# Mutating a minibinder against an At2g35280-like TPR domain-containing protein

The target, an At2g35280-like TPR domain-containing protein from Brassiceae, or possibly one domain of it: MEFLTKHKRLREECLKHGNLEGHYIEGILQFFVEKDKNKGFFDLRQAAIGGYRDGWYLSGLLMLALERFYKGEKYLDKLQWKTNLSVSDHCKARVMKTLSTICGIMNAGYYTAMVNLECLTKCDQKNSSNHICDACYYYKQLKEFVVFAMNQYN

The starting design, a 69-residue minibinder: DDEERRRHRRRLIREARELLREVEPALSAAIKSARNSGDDDDDDEIEELREAIVYARLILAVFESQDDD

This is the structural model for those sequences.
């Protein structure tokens, strides 16, 4: 049996039945492998609207990485991180573990976005490893993503 | 239905593992063939096999974490 036929069928089955995880996975593939940001965001948003929290976290993170700071912040706010950091921290852990299966996700624009968001962040302790507050939350999320992407190296 | 979703999830995991077992050797063979021939058609096949590997690994990363509930 041809491998490409199996791959195509698996991809179709994953999206079938309104599978939120399937939309999330497709969004990741489109964004990072196919390099189609528009299709990537479309599928990530489908997962997020359906209630898949990692979809909100990753969409928000990527909006920040593309210097769409206001929209990225609004997406992350869906996780109600001001009330309880645990939900967004769990999303972060799952997202980073998932993205670790993909090599070479770094883009120079992400580093630029991190530098620019740092300049906009009015918090004296924004670069302290033990500090997180409402003013620096968004910068901390983007910084961790950029550090993660740089450390993949390959 | 929760039971149907769990059954679908387990099937996706199984099929992703089976695909990886098939595609990884095929990728190795395609890379060796490309080095020997220099054929540009091999580059398209290599990219399709790499995408299949990434997709299967994404399924495992996403769905296996849910299975440990």
């Amino acid at each position: 049996m041809e491998f490409l036929t199996k791959h195509k069928r698996l991809r179709e089955e994953c999206l079938k039945h309104g599978n939120l995880e399937g939309h999330y996975i497709e969004g990741i593939l489109q964004f990072f492998v196919e390099k189609d940001k528009n299709k990537g965001f479309f599928d990530l948003r489908q997962a997020a609207i359906g209630g898949y929290r990692d979809g909100w976290y990753l969409s928000g993170l990527l909006m920040l990485a593309l210097e769409r700071f206001y929209k990225g912040e609004k997406y992350l706010d869906k996780l109600q991180w001001k009330t309880n950091l645990s939900v967004s921290d769990h999303c972060k852990a799952r997202v980073m573990k998932t993205l670790s299966t993909i090599c070479g996700i770094m883009n120079a624009g992400y580093y630029t976005a991190m530098v620019n968001l740092e300049c906009l962040t009015k918090c004296d302790q924004k670069n302290s490893s033990n500090h997180i507050c409402d003013a620096c939350y968004y910068y901390k999320q983007l910084k961790e993503f950029v550090v993660f992407a740089m450390n993949q190296y390959n | 239905d929760d039971e149907e979703r769990r059954r679908h999830r387990r099937r996706l995991i199984r099929e992703a593992r089976e695909l990886l077992r098939e595609v990884e050797p095929a990728l190795s063979a395609a890379i060796k063939s490309a080095r020997n021939s220099g054929d540009d058609d091999d580059d398209d096949e290599i990219e399709e096999l790499r995408e299949a590997i990434v997709y299967a690994r994404l399924i495992l990363a996403v769905f296996e974490s849910q299975d440990d509930d």

The site is mostly helical. Target residues F3, L4, L10, C14, I25, I28 and L29 offer nonpolar surface, alongside the charged K6, R11, E13 and E21. The binder's first helix runs along the target from F3 to C14, while its second also reaches across to target T98, T101 and I102.

All structures and outcomes here come from computation, not experiment. Mutations are always in the binder, and each variant is built on and compared with the best design so far.

## R11Y+I59A+V62L

This variant is predicted to be strongly destabilizing for binding. It gives up a salt bridge to target E13, shrinks the side chain against target L10, and enlarges the valine beside target E21, Y24 and I25. The complex cannot be modelled reliably, so the cause stays open.

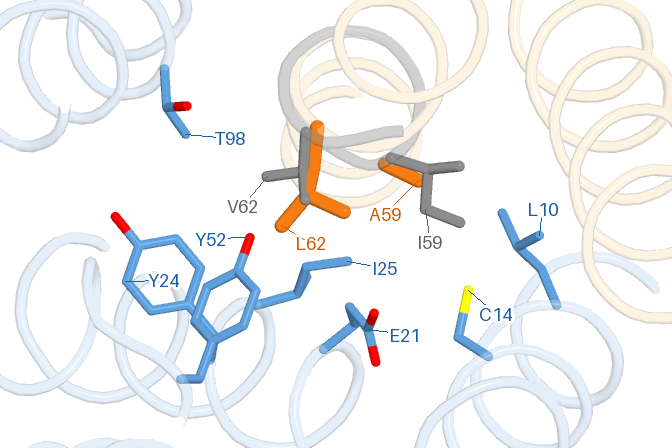
V62L and I59A near target L10, Y24 and I25, with old side chains gray, new ones orange and target residues blue. Here and below, any dashes link polar atoms that lie close in one sampled model; some don't hold up in repeat predictions, and the text doesn't count them.

## A52T+A61L

With A52T+A61L in place, predicted binding falls. Threonine still meets target H7, and leucine extends from target T98 to K97 and T101. However, binder E51 loses its salt bridge to target R11, suggesting that the added bulk shifts the helix.

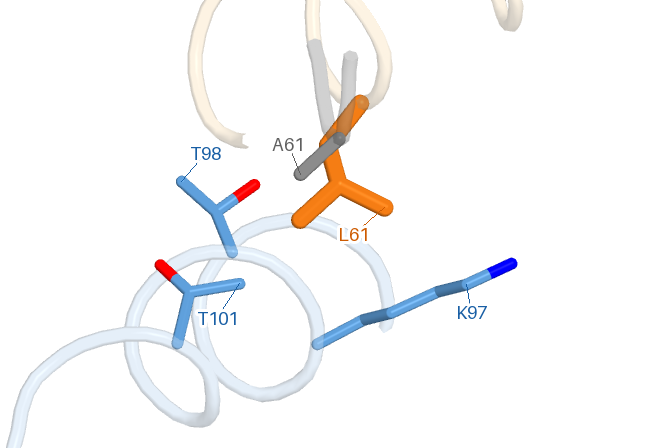
A61L beside target K97, T98 and T101.

## A16V+E22Q+A61H

These mutations leave the binder's modelled hold far looser. Neutral glutamine cannot keep the salt bridge to target K6, and histidine may crowd target T98, though no dependable structure is available to check this.

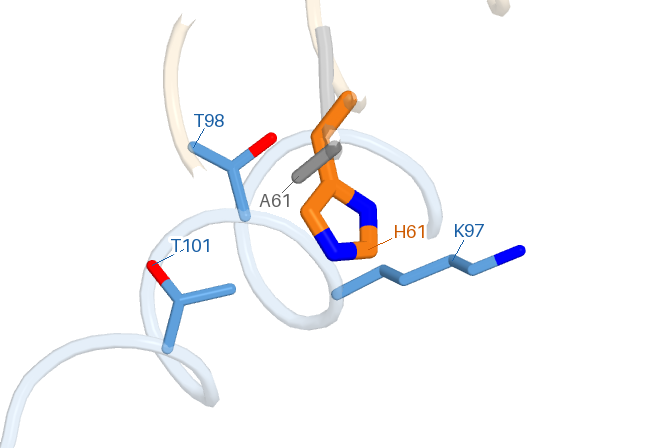
A61H with target K97, T98 and T101.

## E47R+I59V

The computed verdict on E47R+I59V is improved binding, and both mutations are carried forward. Position 47 has no lasting target contact before or after. Isoleucine at 59 rests on target L10, whereas valine only grazes L10, C14 and I25. Binder E48 gains target F3 and binder F63 gains target G18, so the helix may settle differently, but the contacts offer no clear explanation.

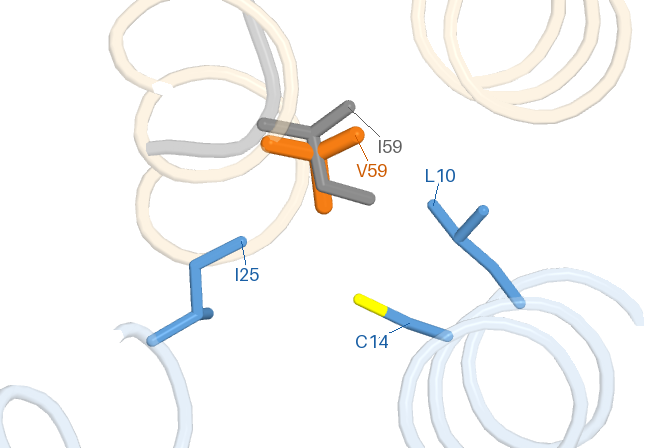
I59V among target L10, C14 and I25.

## A16Q+S65H

For the A16Q+S65H variant, the predicted strength of binding shrinks. Position 16 still only brushes target L10, and histidine adds a contact with target K97. Meanwhile, binder E48 and L49 both lose target F3, which may outweigh the gain at the edge.

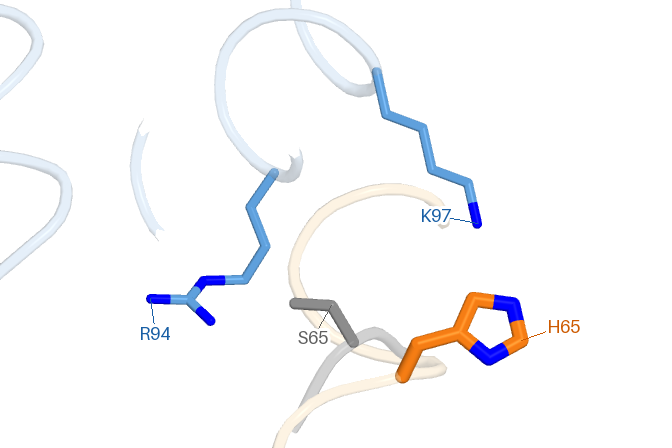
S65H near target R94 and K97.

## E15D+E48K

As for E15D+E48K, the binder is expected to bind better, and this becomes the best design so far. Position 15 stays marginal to target L10, and lysine lies against target F3 and L4 as glutamate does. Its longer hydrocarbon stem may suit that patch, though neither mutation is tested alone. Binder V54 and V59 gain contact with target L29 and L10, respectively.

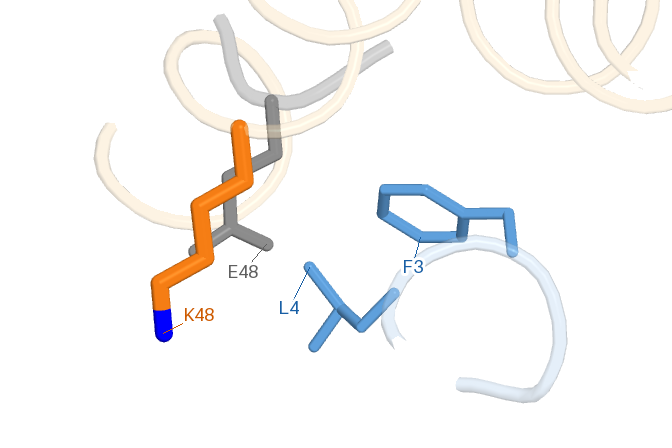
E48K against target F3 and L4.

## A52W+Q66T

This pair is computed to destabilize binding. Tryptophan adds target L4 to alanine's contacts with F3 and H7, but binder L19 loses target F3, perhaps displaced by the large ring. The shorter threonine also drops the hydrogen bond to target E21.

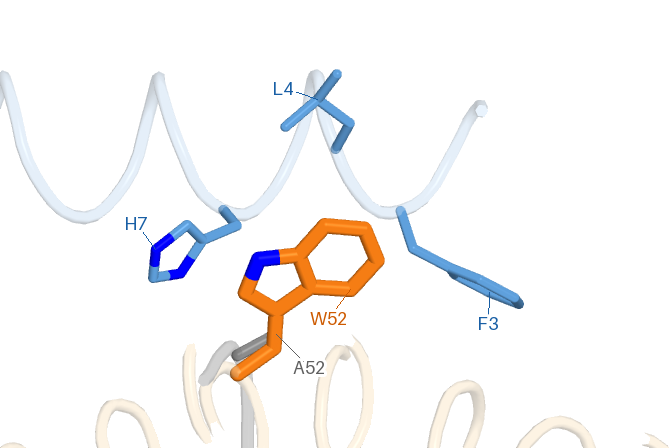
A52W beside target F3, L4 and H7.

## L49F+A52V+F63K

With these mutations in place, predicted binding falls sharply. Binder F49 reaches beyond target F3 to M1 and L4, while binder V52 keeps target H7 and loses F3. Lysine at 63 forms a salt bridge with target E21 but abandons C14 and G18. A new charge pair may be poor compensation for the surface an aromatic ring covers.

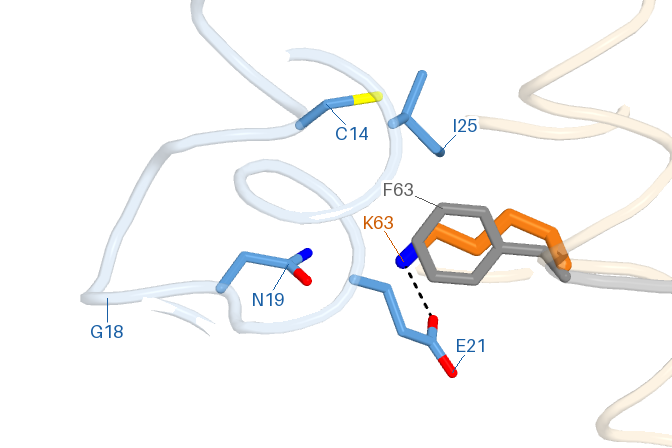
F63K with target C14, G18 and E21.

## Y55I+V59N

Y55I+V59N leaves the predicted grip much looser. The tyrosine spans target H7, L10, R11 and I25; isoleucine loses R11 and I25 while picking up L29. Asparagine puts a polar amide against target L10, where it probably sheds water without finding a hydrogen-bond partner.

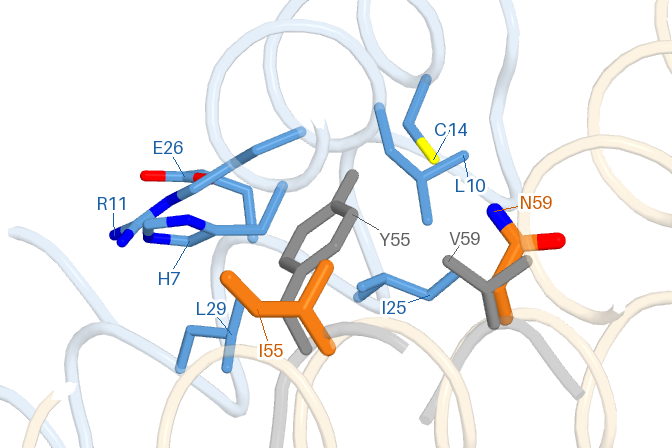
Y55I and V59N among target H7, L10, R11, I25 and L29.

## Y55D+V62W

The modelled verdict on Y55D+V62W is greatly reduced binding. No trustworthy bound arrangement emerges. Aspartate plausibly brings charge into the tyrosine's largely nonpolar seat, and tryptophan may be too big for the valine's place by target Y24 and I25.

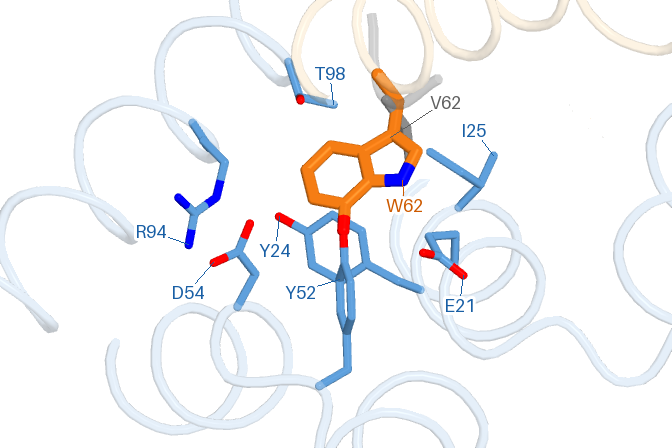
V62W near target E21, Y24 and I25.

## E22N+Y55E+V62Y

For this variant, expected binding strength shrinks drastically. An acid again replaces binder Y55 and a ring replaces binder V62, while asparagine removes the charge that pairs with target K6. The binder's placement is uncertain, and the effects cannot be separated.

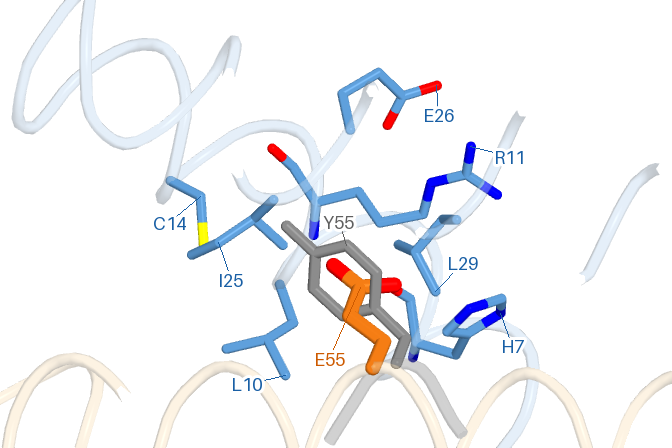
Y55E with target H7, L10, R11 and I25.

## H8T+K48Q

As for H8T+K48Q, the binder is predicted to bind about as well as before, and the pair is not kept. Threonine touches target H17 without histidine's hydrogen bond. Glutamine retains target F3 and L4, hinting that position 48 does not need a positive charge.

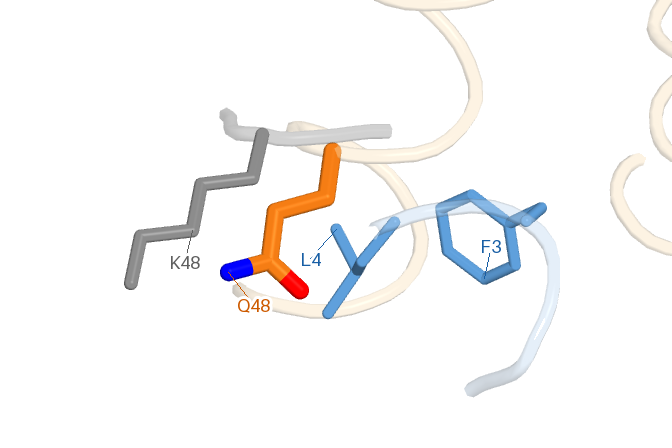
K48Q against target F3 and L4.

## E18H+L58V

This change is modelled as destabilizing for binding. Histidine forfeits a salt bridge to target K6. Valine keeps target I25 and I102 but, being shorter than leucine, no longer reaches I28. Either loss could account for the result.

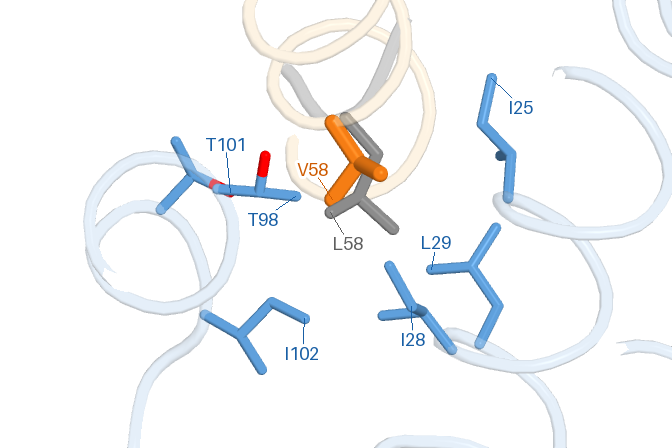
L58V among target I25, I28 and I102.

## L19F+V59N

With L19F+V59N in place, computed binding falls. Phenylalanine adds target K6 to leucine's contacts with F3 and H7, yet binder E18 loses its salt bridge to that lysine. Asparagine only skims target L10, again a likely polar mismatch.

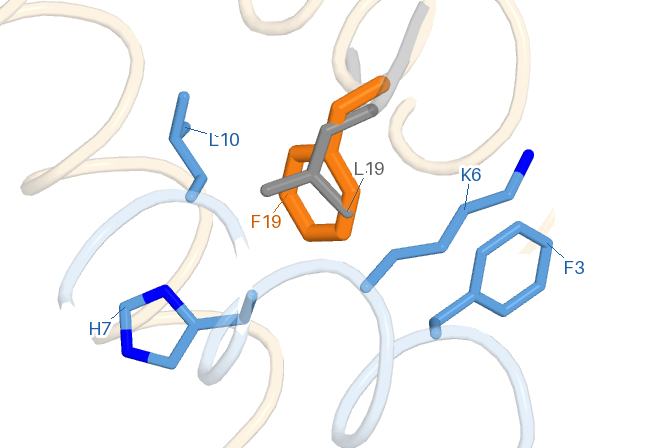
L19F beside target F3, K6 and H7.

## L19Y+L49F+L58Y

These mutations leave the expected hold far looser. Aromatic rings replace the leucines that meet target F3 and the one lodged among target I25, I28 and I102. Overcrowding is a reasonable guess, but the model gives no reliable complex to inspect.

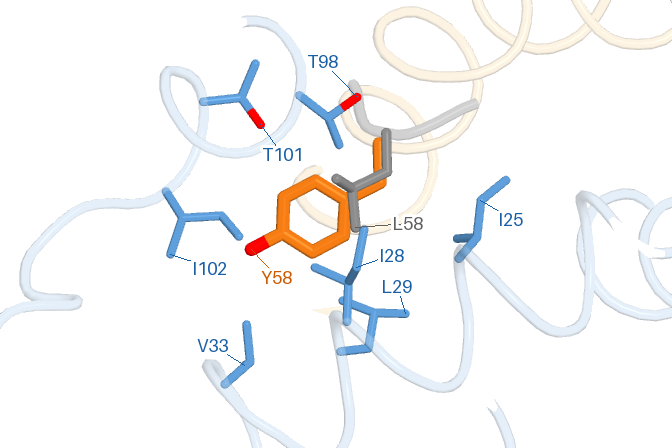
L58Y with target I25, I28, L29 and I102.

## R9F+L12I+D69Q

The predicted verdict is improved binding, and all three mutations are carried forward. Arginine at 9 has no stable partner, whereas phenylalanine lies against target G18 and E21. Glycine has no side chain, so a ring can come close to the backbone there. Isoleucine preserves the contacts with target E13 and C14, position 69 stays free, and binder R11 regains its salt bridge to target E13. The new ring is a plausible contributor, though it is not tested alone.

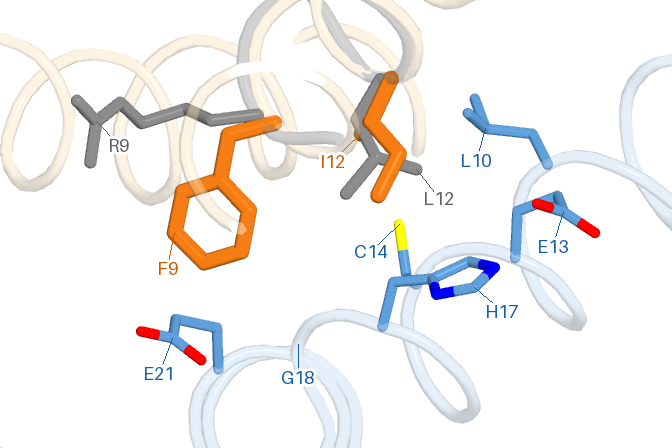
L12I and R9F near target E13, C14, G18 and E21.

## E22D+S65N

For the E22D+S65N variant, the computed strength of binding persists, and the best design so far stands. Aspartate keeps the salt bridge to target K6 but leaves F3, and asparagine loosens the contact with target R94. New hydrogen bonds from binder Q69 to target R53 may offset this.

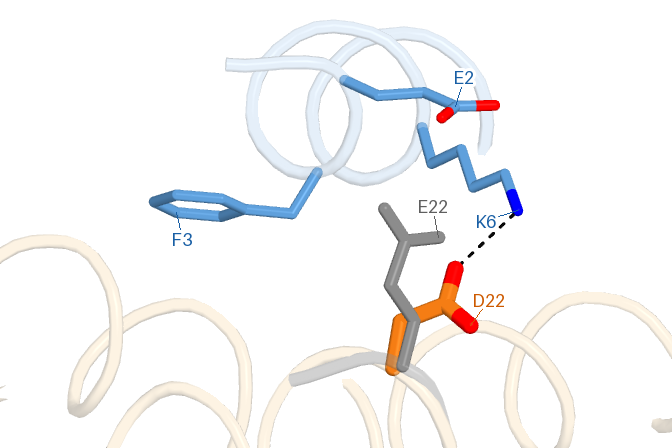
E22D beside target E2, F3 and K6.

## R5N+K48I

As for R5N+K48I, the binder is predicted to bind worse. Isoleucine still meets target F3 and L4, while asparagine loses arginine's salt bridge to target E21. That loss is the likelier cause, although a cost from the branched isoleucine cannot be excluded.

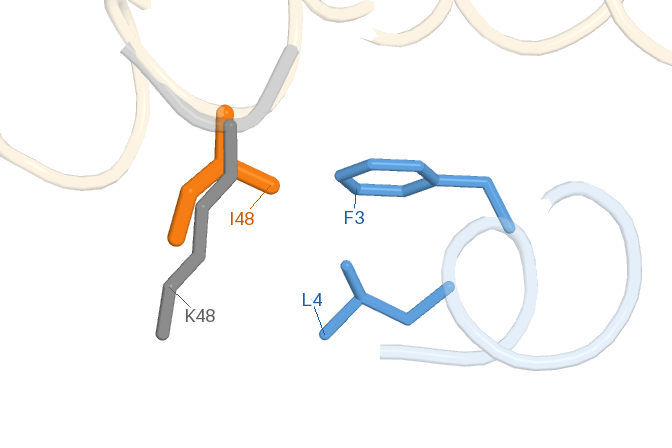
K48I against target F3 and L4.

## The final design: R9F+L12I+E15D+E47R+E48K+I59V+D69Q

The best design overall: DDEERRRHFRRIIRDARELLREVEPALSAAIKSARNSGDDDDDDEIRKLREAIVYARLVLAVFESQDDQ

It is predicted to bind far better than the starting design, and its interface is modelled with confidence.

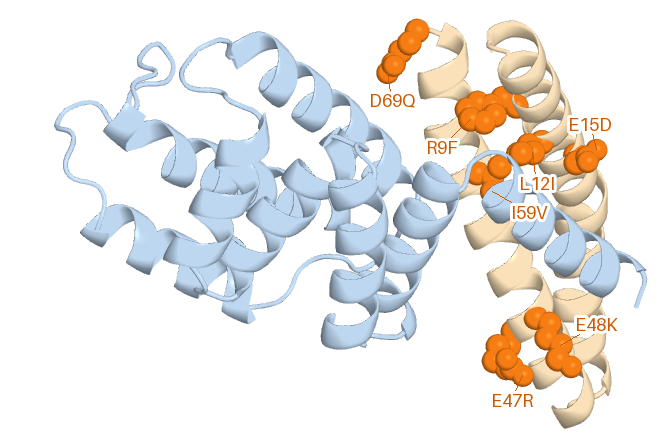
The whole final complex, with the target pale blue, the binder pale orange and side chains that differ from the start as orange spheres.

## What this target wants from a binder

The predictions favor a nonpolar core on the binder's second helix. Aromatic Y55 spans target H7, L10, R11, I25 and L29, and aromatic F63 covers target C14 and G18. Between them, the preferred side chains are aliphatic: a leucine at 58 that reaches target I28, and compact valines at 59 and 62. Binder L19, V23 and L49 gather around target F3, joined by a long, flexible lysine or glutamine at 48. On the first helix, F9 and I12 extend the cover toward target G18 and C14.

Around this core, the predictions favor complementary charges: acids at binder 18 and 22 for target K6, and arginines at binder 5 and 11 for target E21 and E13, respectively.

They disfavor variants that remove the ring at 55 or 63, put asparagine at 59, enlarge A52, A61 or V62, or swap the leucines at 19, 49 and 58 for aromatics. Because every variant combines mutations, these preferences for individual positions remain inferences.